Minibinder mutations against tRNA (guanine-N(7)-)-methyltransferase

The target was tRNA (guanine-N(7)-)-methyltransferase from a Rhodobacterales bacterium.

Target sequence: MTEEGKQHKIFGRRKGKSLSNLQKEYFKNYINDFSIFKTNDHGALNLRKINPKELFDGIEDIRLEIGFGMGDFLFEKALAHPNVGFVGCEVFENGVASLLAKIIKFRISNIRIHFGNCLDLIHNFNCLTLNKIYILFPDPWPKNKHKKRRFFNENNSTYLCSLLKKNGTILIATDIEDYANQILGIMQSKDDFNYIDSNFFQTEKKIKKNLDTKYQQKALKFGRKINYLNFKKND

Starting binder sequence: SLEDLLSEEEKEFVEVVERLQRQFLKHERELKKSGMSEEEIQKRLRKARKEMLEILYDQFPGLSFAPGFKEDIEAD

This is the structural model for those sequences.
Amino acid sequence: MTEEGKQHKIFGRRKGKSLSNLQKEYFKNYINDFSIFKTNDHGALNLRKINPKELFDGIEDIRLEIGFGMGDFLFEKALAHPNVGFVGCEVFENGVASLLAKIIKFRISNIRIHFGNCLDLIHNFNCLTLNKIYILFPDPWPKNKHKKRRFFNENNSTYLCSLLKKNGTILIATDIEDYANQILGIMQSKDDFNYIDSNFFQTEKKIKKNLDTKYQQKALKFGRKINYLNFKKND
Amino acid sequence: SLEDLLSEEEKEFVEVVERLQRQFLKHERELKKSGMSEEEIQKRLRKARKEMLEILYDQFPGLSFAPGFKEDIEAD
């Protein structure tokens, strides 16, 4: 990963099954209405510094999900929080198509999407603009030679943390123990953040009532622990 | 149109969601005009949100619960 340019290397870029013709039509016709960055007539992204408040009318509480997958979490949050603006990024085309269909079907107005590298957002959003950041089950890259590909690292954490308002929070979930330890180590080194809820073992008790994703069910089926790591930015 | 692609049950769900969201937003505006502290306003909004979600899930039991939803509320 580079720190220097808008043309960042993308790891974990995947396409699943081919989109149906209907999905392709909806993607083509609607993605730009909900996109954070606009494309010109030649298809190039117009990356610029942006205050995320510009994306929503009259909304002060703005939250970001990094790697929203199929979009279920972001969609349900947006339904439950009509007074909150949600921004999300994802490289998986089928996930973007899935969330876009939910947005259109349910006429959601408080979500904006970036189909592309999440670095485009975290390098271009103004500092001190977000109330919460969610990073749920990021790719763990378990082989030592691939651990440099992990999204949550020292450099990216500096950008992420700068985006949070005072008292803003970042929630990271992973079932990979050594990644959880890396995240804890990085965040504990930051003087302006406090760990506010370990829930390492207690989270498994709570989650049984809220277990509704494939990742959580698979983790519990094989006896894996899910780490919900929550950090709050000081006043 | 996208409305033509919705089943009658889905159309009903969308209408219920929109009505509950409008009621939530109206309630928020009234609380902000009340002179209450921000802490008390947020406490009441969390309660109103839980009630909205209970109505939605009771009326539409096929709606799934996203993981991390309650953890976010508790972590504030």
């Amino acid at each position: 990963m580079t720190e220097e340019g808008k043309q960042h290397k993308i790891f974990g870029r995947r396409k699943g099954k081919s989109l149906s013709n209907l999905q392709k039509e909806y993607f083509k016709n609607y993605i730009n209405d909900f996109s954070i960055f606009k494309t010109n007539d030649h298809g190039a992204l117009n990356l610029r510094k942006i205050n995320p408040k510009e994306l929503f009318d009259g909304i002060e509480d703005i939250r970001l999900e990094i790697g929203f997958g199929m979009g279920d979490f972001l969609f349900e949050k947006a339904l439950a929080h009509p007074n909150v603006g949600f921004v999300g990024c994802e490289v998986f085309e089928n996930g973007v198509a899935s969330l876009l269909a939910k947005i259109i079907k349910f006429r959601i107005s408080n979500i904006r999407i970036h189909f592309g590298n999440c670095l485009d957002l975290i390098h271009n959003f103004n500092c001190l603009t977000l109330n919460k950041i969610y990073i749920l089950f990021p790719d763990p890259w378990p082989k030592n030679k691939h651990k440099k590909r992990r999204f949550f690292n020292e450099n990216n954490s500096t950008y992420l943390c700068s985006l949070l308002k005072k008292n803003g929070t970042i929630l990271i979930a992973t079932d990979i123990e050594d990644y959880a330890n890396q995240i804890l180590g990085i965040m504990q080194s930051k003087d302006d953040f406090n760990y506010i809820d370990s829930n390492f073992f207690q989270t498994e008790k709570k989650i049984k009532k809220n277990l509704d994703t494939k990742y959580q069910q698979k983790a519990l089926k094989f006896g894996r622990k899910i780490n919900y790591l929550n950090f709050k930015k000081n006043d | 149109s996208l409305e033509d692609l919705l089943s009658e049950e889905e159309k009903e769900f969308v209408e219920v969601v929109e009505r509950l969201q409008r009621q939530f937003l109206k309630h928020e505006r009234e609380l902000k005009k009340s002179g209450m502290s921000e802490e008390e306003i947020q406490k009441r909004l969390r309660k109103a949100r839980k009630e909205m979600l209970e109505i939605l899930y009771d009326q539409f039991p096929g709606l799934s619960f996203a993981p991390g939803f309650k953890e976010d509320i508790e972590a504030d």

None of these binders was made or assayed; all structures and binding outcomes are computed predictions.

1. The first design combined E18D, F24Y and L53T. In the starting binder, E18 formed a salt bridge with target R107, F24 lay against target P82 and N83, and L53 touched target A80. Relative to the start, predicted affinity was greatly lowered. No reliable pose emerged, so the contacts could not explain the loss. A shorter acid and added hydroxyls at two packing positions may each have contributed. The starting binder remained the current lead.

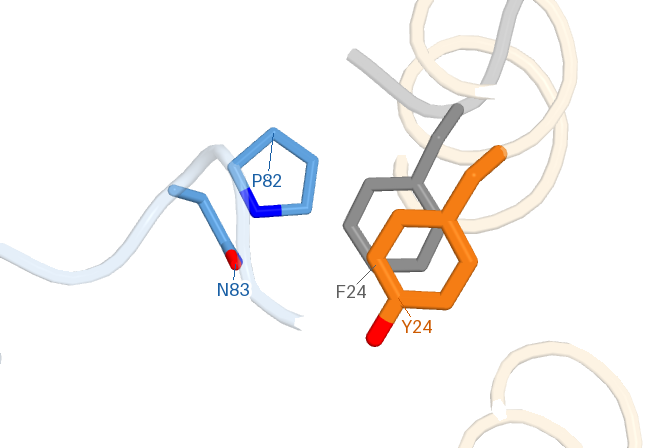
F24Y beside target P82 and N83, with the old side chain in gray, the new one in orange and target residues in blue. The close-ups each come from a single predicted structure, whose polar contacts are dashed; only those that persist from model to model count as bonds in the text.

2. The next mutations were E28Q and K32L in helix 1 and A66I in helix 3. Binder E28 hydrogen-bonded to target N83, K32 had no steady contact, and A66 touched target E76 and bonded to it through the backbone. Binding after these mutations was predicted to be much stronger, and this design became the current lead. Q28 rested on target N83 without the hydrogen bond, while neither L32 nor I66 held a contact. Elsewhere, binder E10 gained target F106, binder F65 gained target E76, and binder M52 moved from target A80 to P82. The helices may have settled into a better fit, though no single mutation could be credited.

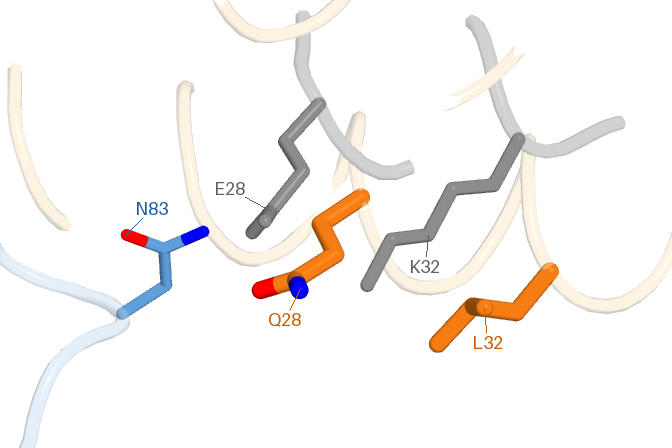
E28Q and K32L, shown with target N83.

3. This design carried F13A, F65E and D72E. Binder F13 and F65 both lay on target L79 and F106, with F65 also reaching target F75 and E76. Binder D72 paired with target K77 and contacted target A80 and H81. Given these mutations, the binder was expected to bind far worse than the current lead. A13 and E65 made no lasting contacts, the pose shifted, and binder F69 left target L79 and A80. E72 kept the salt bridge, so removing two aromatic rings from a hydrophobic patch seemed the likelier cause.

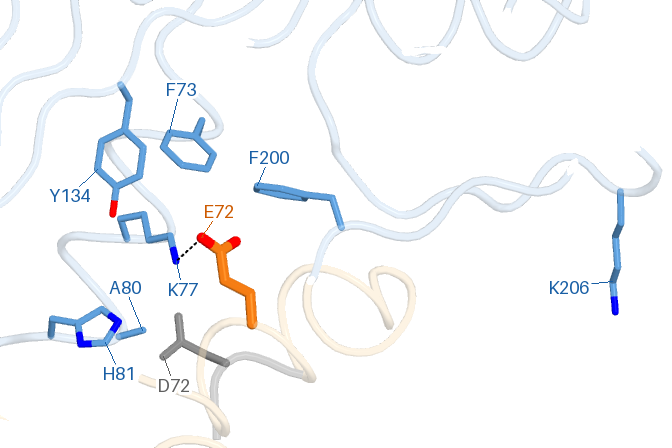
D72E among target residues including K77, A80, H81 and F200.

4. L5N, Q21K and E71S came next. Binder L5 rested on target L22, Q21 hydrogen-bonded to the backbone of target L79 and touched target P82, and E71 grazed target K206. Against the current lead, computed affinity fell sharply. N5 only brushed target L22, K21 kept target P82 but lost the hydrogen bond, and S71 had no steady partner. The lost hydrophobic contact and backbone bond were both plausible causes.

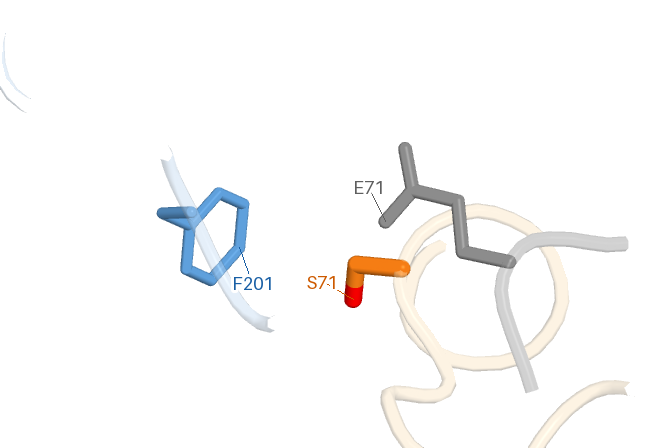
E71S near target F201, with the old binder laid onto the new pose.

5. Q21E, L25Y and E71R were made together. Binder Q21 contacted target P82 and the L79 backbone, L25 sat against target P82 and N83, and E71 just reached target K206. Modelled binding was much weaker than for the current lead. The binder could not be placed with confidence, leaving the cause open. Tyrosine may have been too bulky, and glutamate cannot donate a hydrogen bond to a backbone carbonyl as glutamine can.

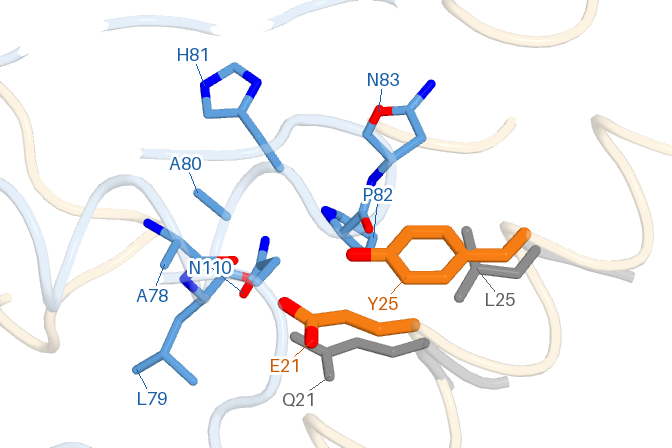
L25Y and Q21E near target L79, P82 and N83, with the variant laid onto the earlier design's pose.

6. D72N was tried alone. Binder D72, in helix 3, made a salt bridge with target K77, touched target A80 and H81, and hydrogen-bonded to that histidine. With this mutation, the binder was predicted to bind worse than the current lead. N72 kept target A80 but made only a hydrogen bond to target K77 and lost target H81. Because the two side chains are nearly the same size, the negative charge probably mattered here.

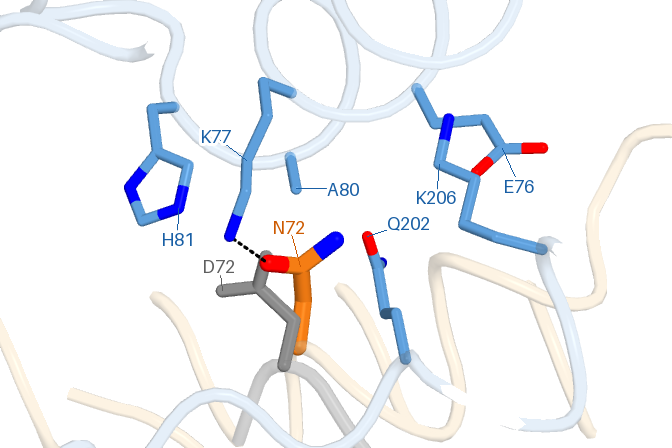
D72N with target residues including K77, A80 and H81.

7. E18Q changed the binder glutamate in helix 1 that lay along target R107 and formed a salt bridge with it. Relative to the current lead, predicted affinity was essentially neither raised nor lowered, and the mutation was not adopted. Q18 still lay along the arginine and now hydrogen-bonded to it. A neutral side chain of the same length apparently sufficed, in contrast to binder position 72.

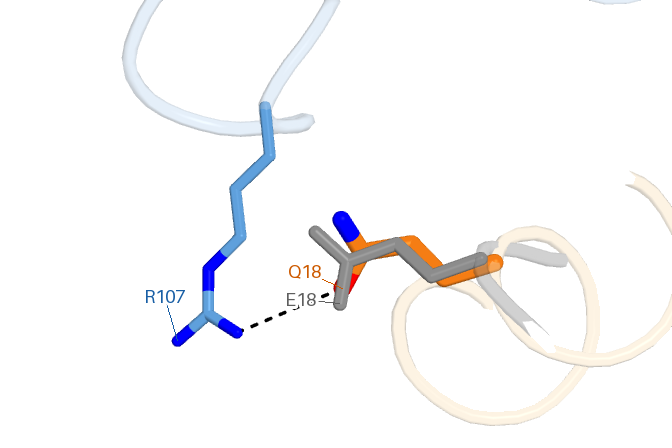
E18Q beside target R107.

8. This design combined L25I, M52E and D72L. Binder L25 touched target P82 and N83, M52 touched target P82, and D72 engaged target K77, A80 and H81. Binding was computed to be far weaker than for the current lead, and no dependable pose was found. Leucine removed the charge that design 6 had suggested was useful. Altered branching and a new charge beside the target's proline may have added to the cost.

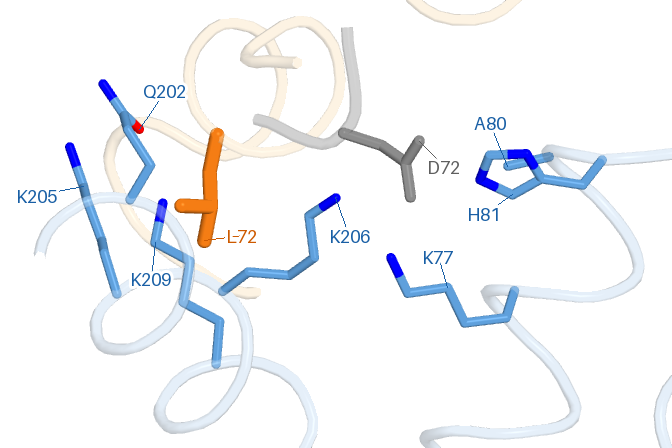
D72L near target K77, A80 and H81, with the variant laid onto the earlier design's pose.

9. L25F replaced the binder leucine in helix 1 that rested against target P82 and N83. Given this one mutation, the binder was expected to bind much worse than the current lead. There was no trustworthy pose to inspect. Since phenylalanine is also hydrophobic, size or shape was the likely problem. A close fit for leucine against this target loop would also agree with the tyrosine and isoleucine designs, although those carried other mutations.

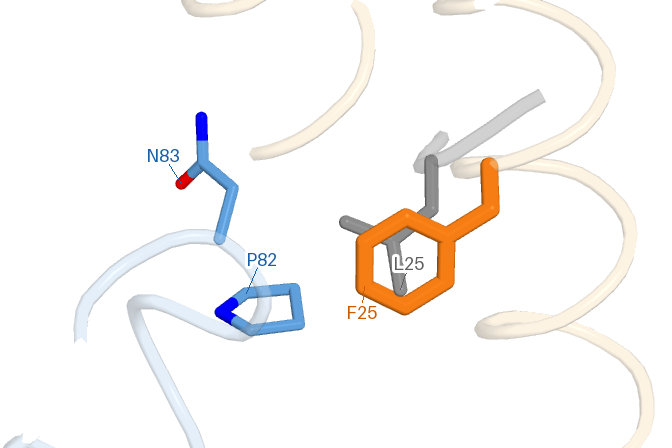
L25F beside target P82 and N83.

10. E74Y altered a residue in binder helix 3 that had paired with target K206 at the start but had no steady contact in the current lead. Predicted affinity was lowered. Y74 found no lasting partner either, so the contacts did not explain the result. Loss of a longer-range attraction to the target's lysines was one possibility.

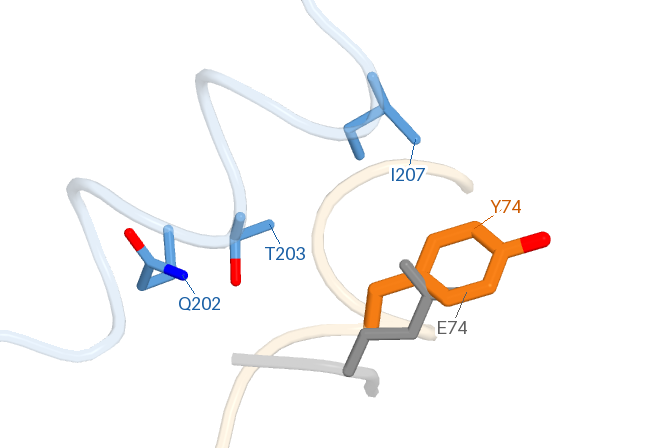
E74Y with target Q202, T203 and I207.

11. L25R, R49A and F69Q changed one residue in each helix. Binder L25 touched target P82 and N83, R49 bonded to the backbone of target A80 and lay on target H81, and F69 covered target L79 and A80. Binding after these mutations was predicted to be much weaker than for the current lead. No pose could be assigned reliably. All three old side chains met the same short stretch of the target, and any of the replacements could have loosened it.

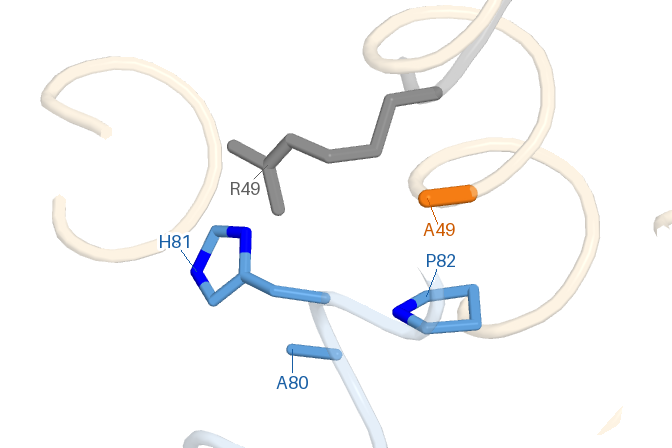
R49A with target A80, H81 and P82.

12. The next design carried V17Y, E18Q and D72E. Binder V17 only grazed target L79, E18 paired with target R107, and D72 engaged target K77, A80 and H81. With these mutations, the binder was expected to bind better, and it became the current lead. Y17 lay against target L79 and hydrogen-bonded to its backbone, Q18 stayed on target R107, and E72 kept the aspartate's salt bridge and hydrogen bond. Binder Q28 gained a hydrogen bond to target N83, while binder Q21 lost its bond to target L79 and binder L25 lost target P82. The tyrosine's longer reach was a plausible source of the gain, but it was never tried alone.

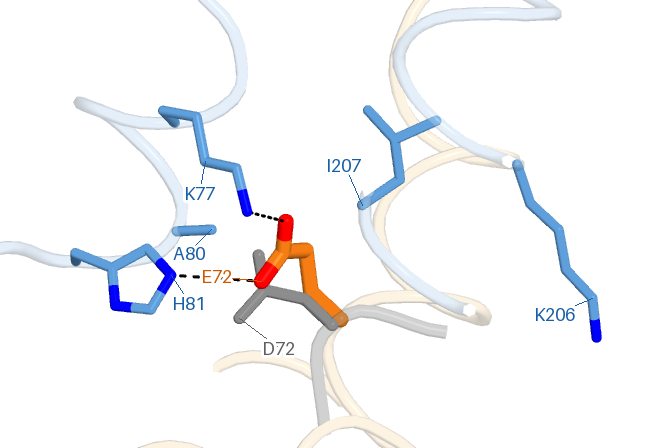
D72E with target residues including K77, A80 and H81.

13. G68A changed a glycine in binder helix 3 that scarcely reached target E76. Relative to the current lead, modelled affinity was raised, and the mutation was carried forward. A68 packed against target E76, and binder E72 gained packing on target H81. The added methyl group probably filled a small gap, and alanine may also have steadied the helix, as it generally does in place of glycine.

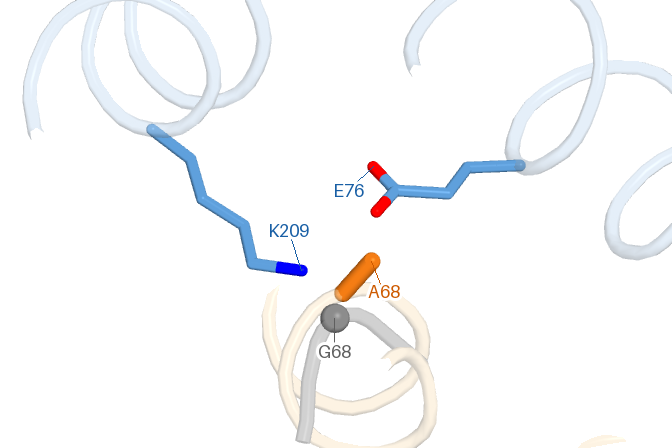
G68A with target E76 and K209.

14. L53I, F65S and E72Q were combined. Binder L53 touched target A80, F65 sat among target F75, E76, L79 and F106, and E72 engaged target K77, A80 and H81. Predicted binding was far weaker than for the current lead, with no convincing pose. Loss of the ring echoed design 3 and loss of the charge echoed design 6, so both probably contributed. The share due to L53I was unknown.

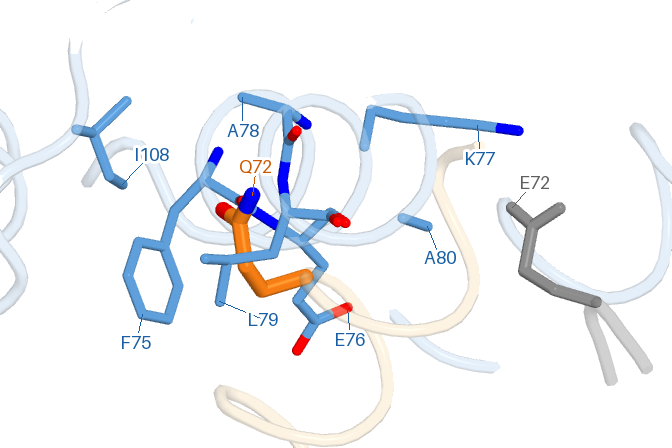
E72Q near target E76, K77 and A80, with the variant laid onto the earlier design's pose.

15. V14I, E71Q and E72D followed. Binder V14 lay on target F106 and R107, E71 touched target K209, and E72 held target K77, A80 and H81. Given these mutations, the binder was expected to bind about as well as the current lead, which was retained. I14 and D72 preserved the old contacts, while Q71 lost target K209 and binder Q18 lost target R107. Either acid seemed adequate at binder position 72, and the lost contacts were apparently minor or offset.

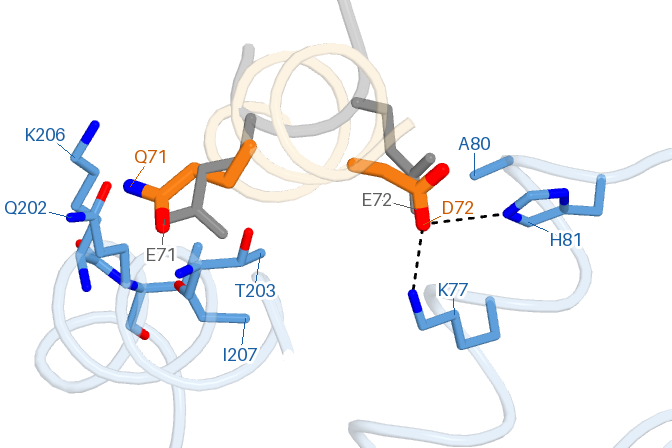
E72D and E71Q with target residues including K77, A80, H81 and K206.

16. D58N, S64D and P67E fell in binder helix 2, the following loop and helix 3, respectively. None of the old residues had a steady target contact. Computed affinity was about unchanged, and the current lead stayed. The new residues also found no lasting partners, suggesting that these positions tolerated polar replacements because they lay outside the contact surface.

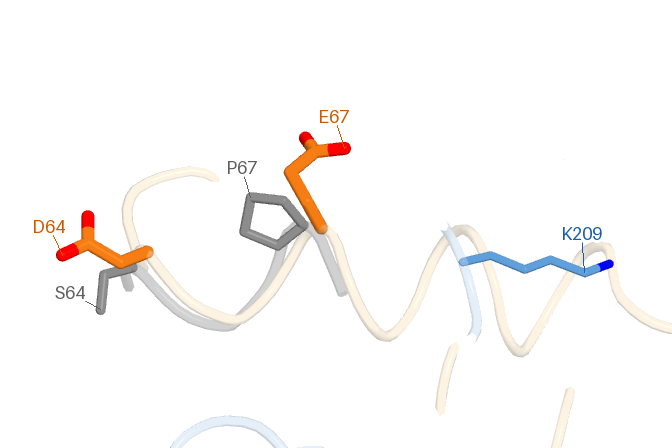
P67E and S64D, shown with target K209.

17. R49V replaced the arginine in binder helix 2 that hydrogen-bonded to the backbone of target A80 and lay across target H81 and P82. Binding after R49V was predicted to be weaker than for the current lead. V49 reached only target P82. Binder L25 and Q28 lost packing on target N83, and binder E72 lost target A80, although binder L6 gained target F106. Valine is short and has no side-chain hydrogen-bond donor, so it probably could not hold this region together as arginine had.

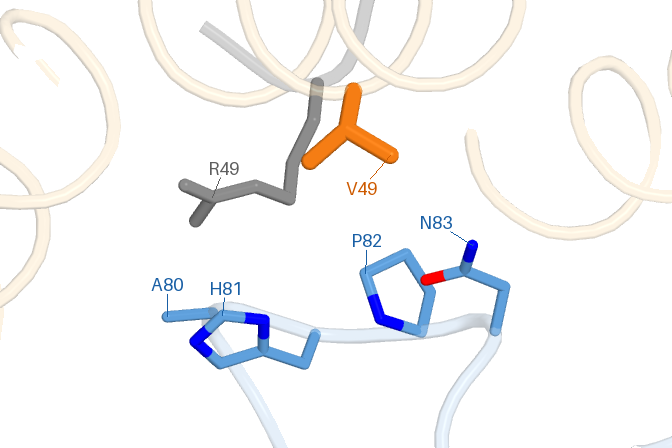
R49V with target A80, H81, P82 and N83.

Design 13 was the best overall and was predicted to bind far more strongly than the start, with a confidently modelled interface. It carried V17Y, E18Q, E28Q, K32L, A66I, G68A and D72E.

Final binder sequence: SLEDLLSEEEKEFVEVYQRLQRQFLKHQRELLKSGMSEEEIQKRLRKARKEMLEILYDQFPGLSFIPAFKEEIEAD

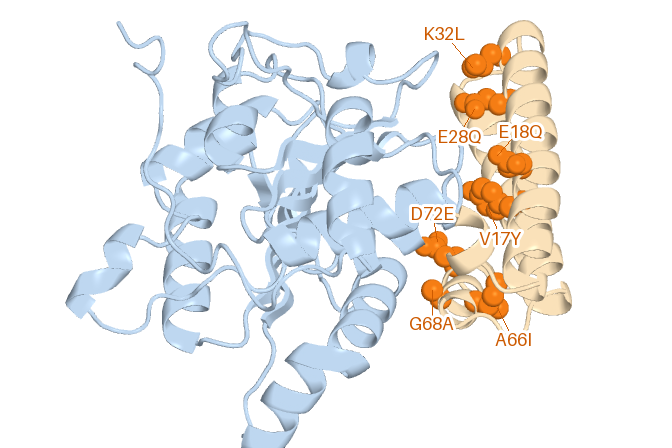
The whole final complex, with the target in pale blue, the binder in pale orange and side chains that differ from the start as orange spheres.

The predictions favored hydrophobic cover over target F75, L79, A80 and F106, supplied by binder F13, F65 and F69 with support from V14 and L53. They also favored alanine over glycine at binder position 68, against target E76. Binder Y17, bonded to the backbone of target L79, belonged to a favorable combination, as did binder Q28, L32 and I66, though their separate contributions were unresolved.

Along target A80 to N83, the predictions favored a long hydrogen-bond donor, arginine, at binder position 49 and leucine at position 25, with binder Q21, F24, Q28 and M52 completing the contact. Binder position 72 did best with an acid, either aspartate or glutamate, facing target K77 and H81. Binder position 18 accepted glutamate or glutamine beside target R107, so the two salt bridges did not appear equally valuable.

The clearest binder changes to avoid, each lowering predicted affinity alone, were phenylalanine at 25, valine at 49, a neutral amide at 72 and tyrosine at 74. Small or polar replacements for the binder's phenylalanines at 13, 65 and 69 were also disfavored, though only ever tried in combinations. Binder positions 58, 64 and 67 appeared to leave room for polar variation.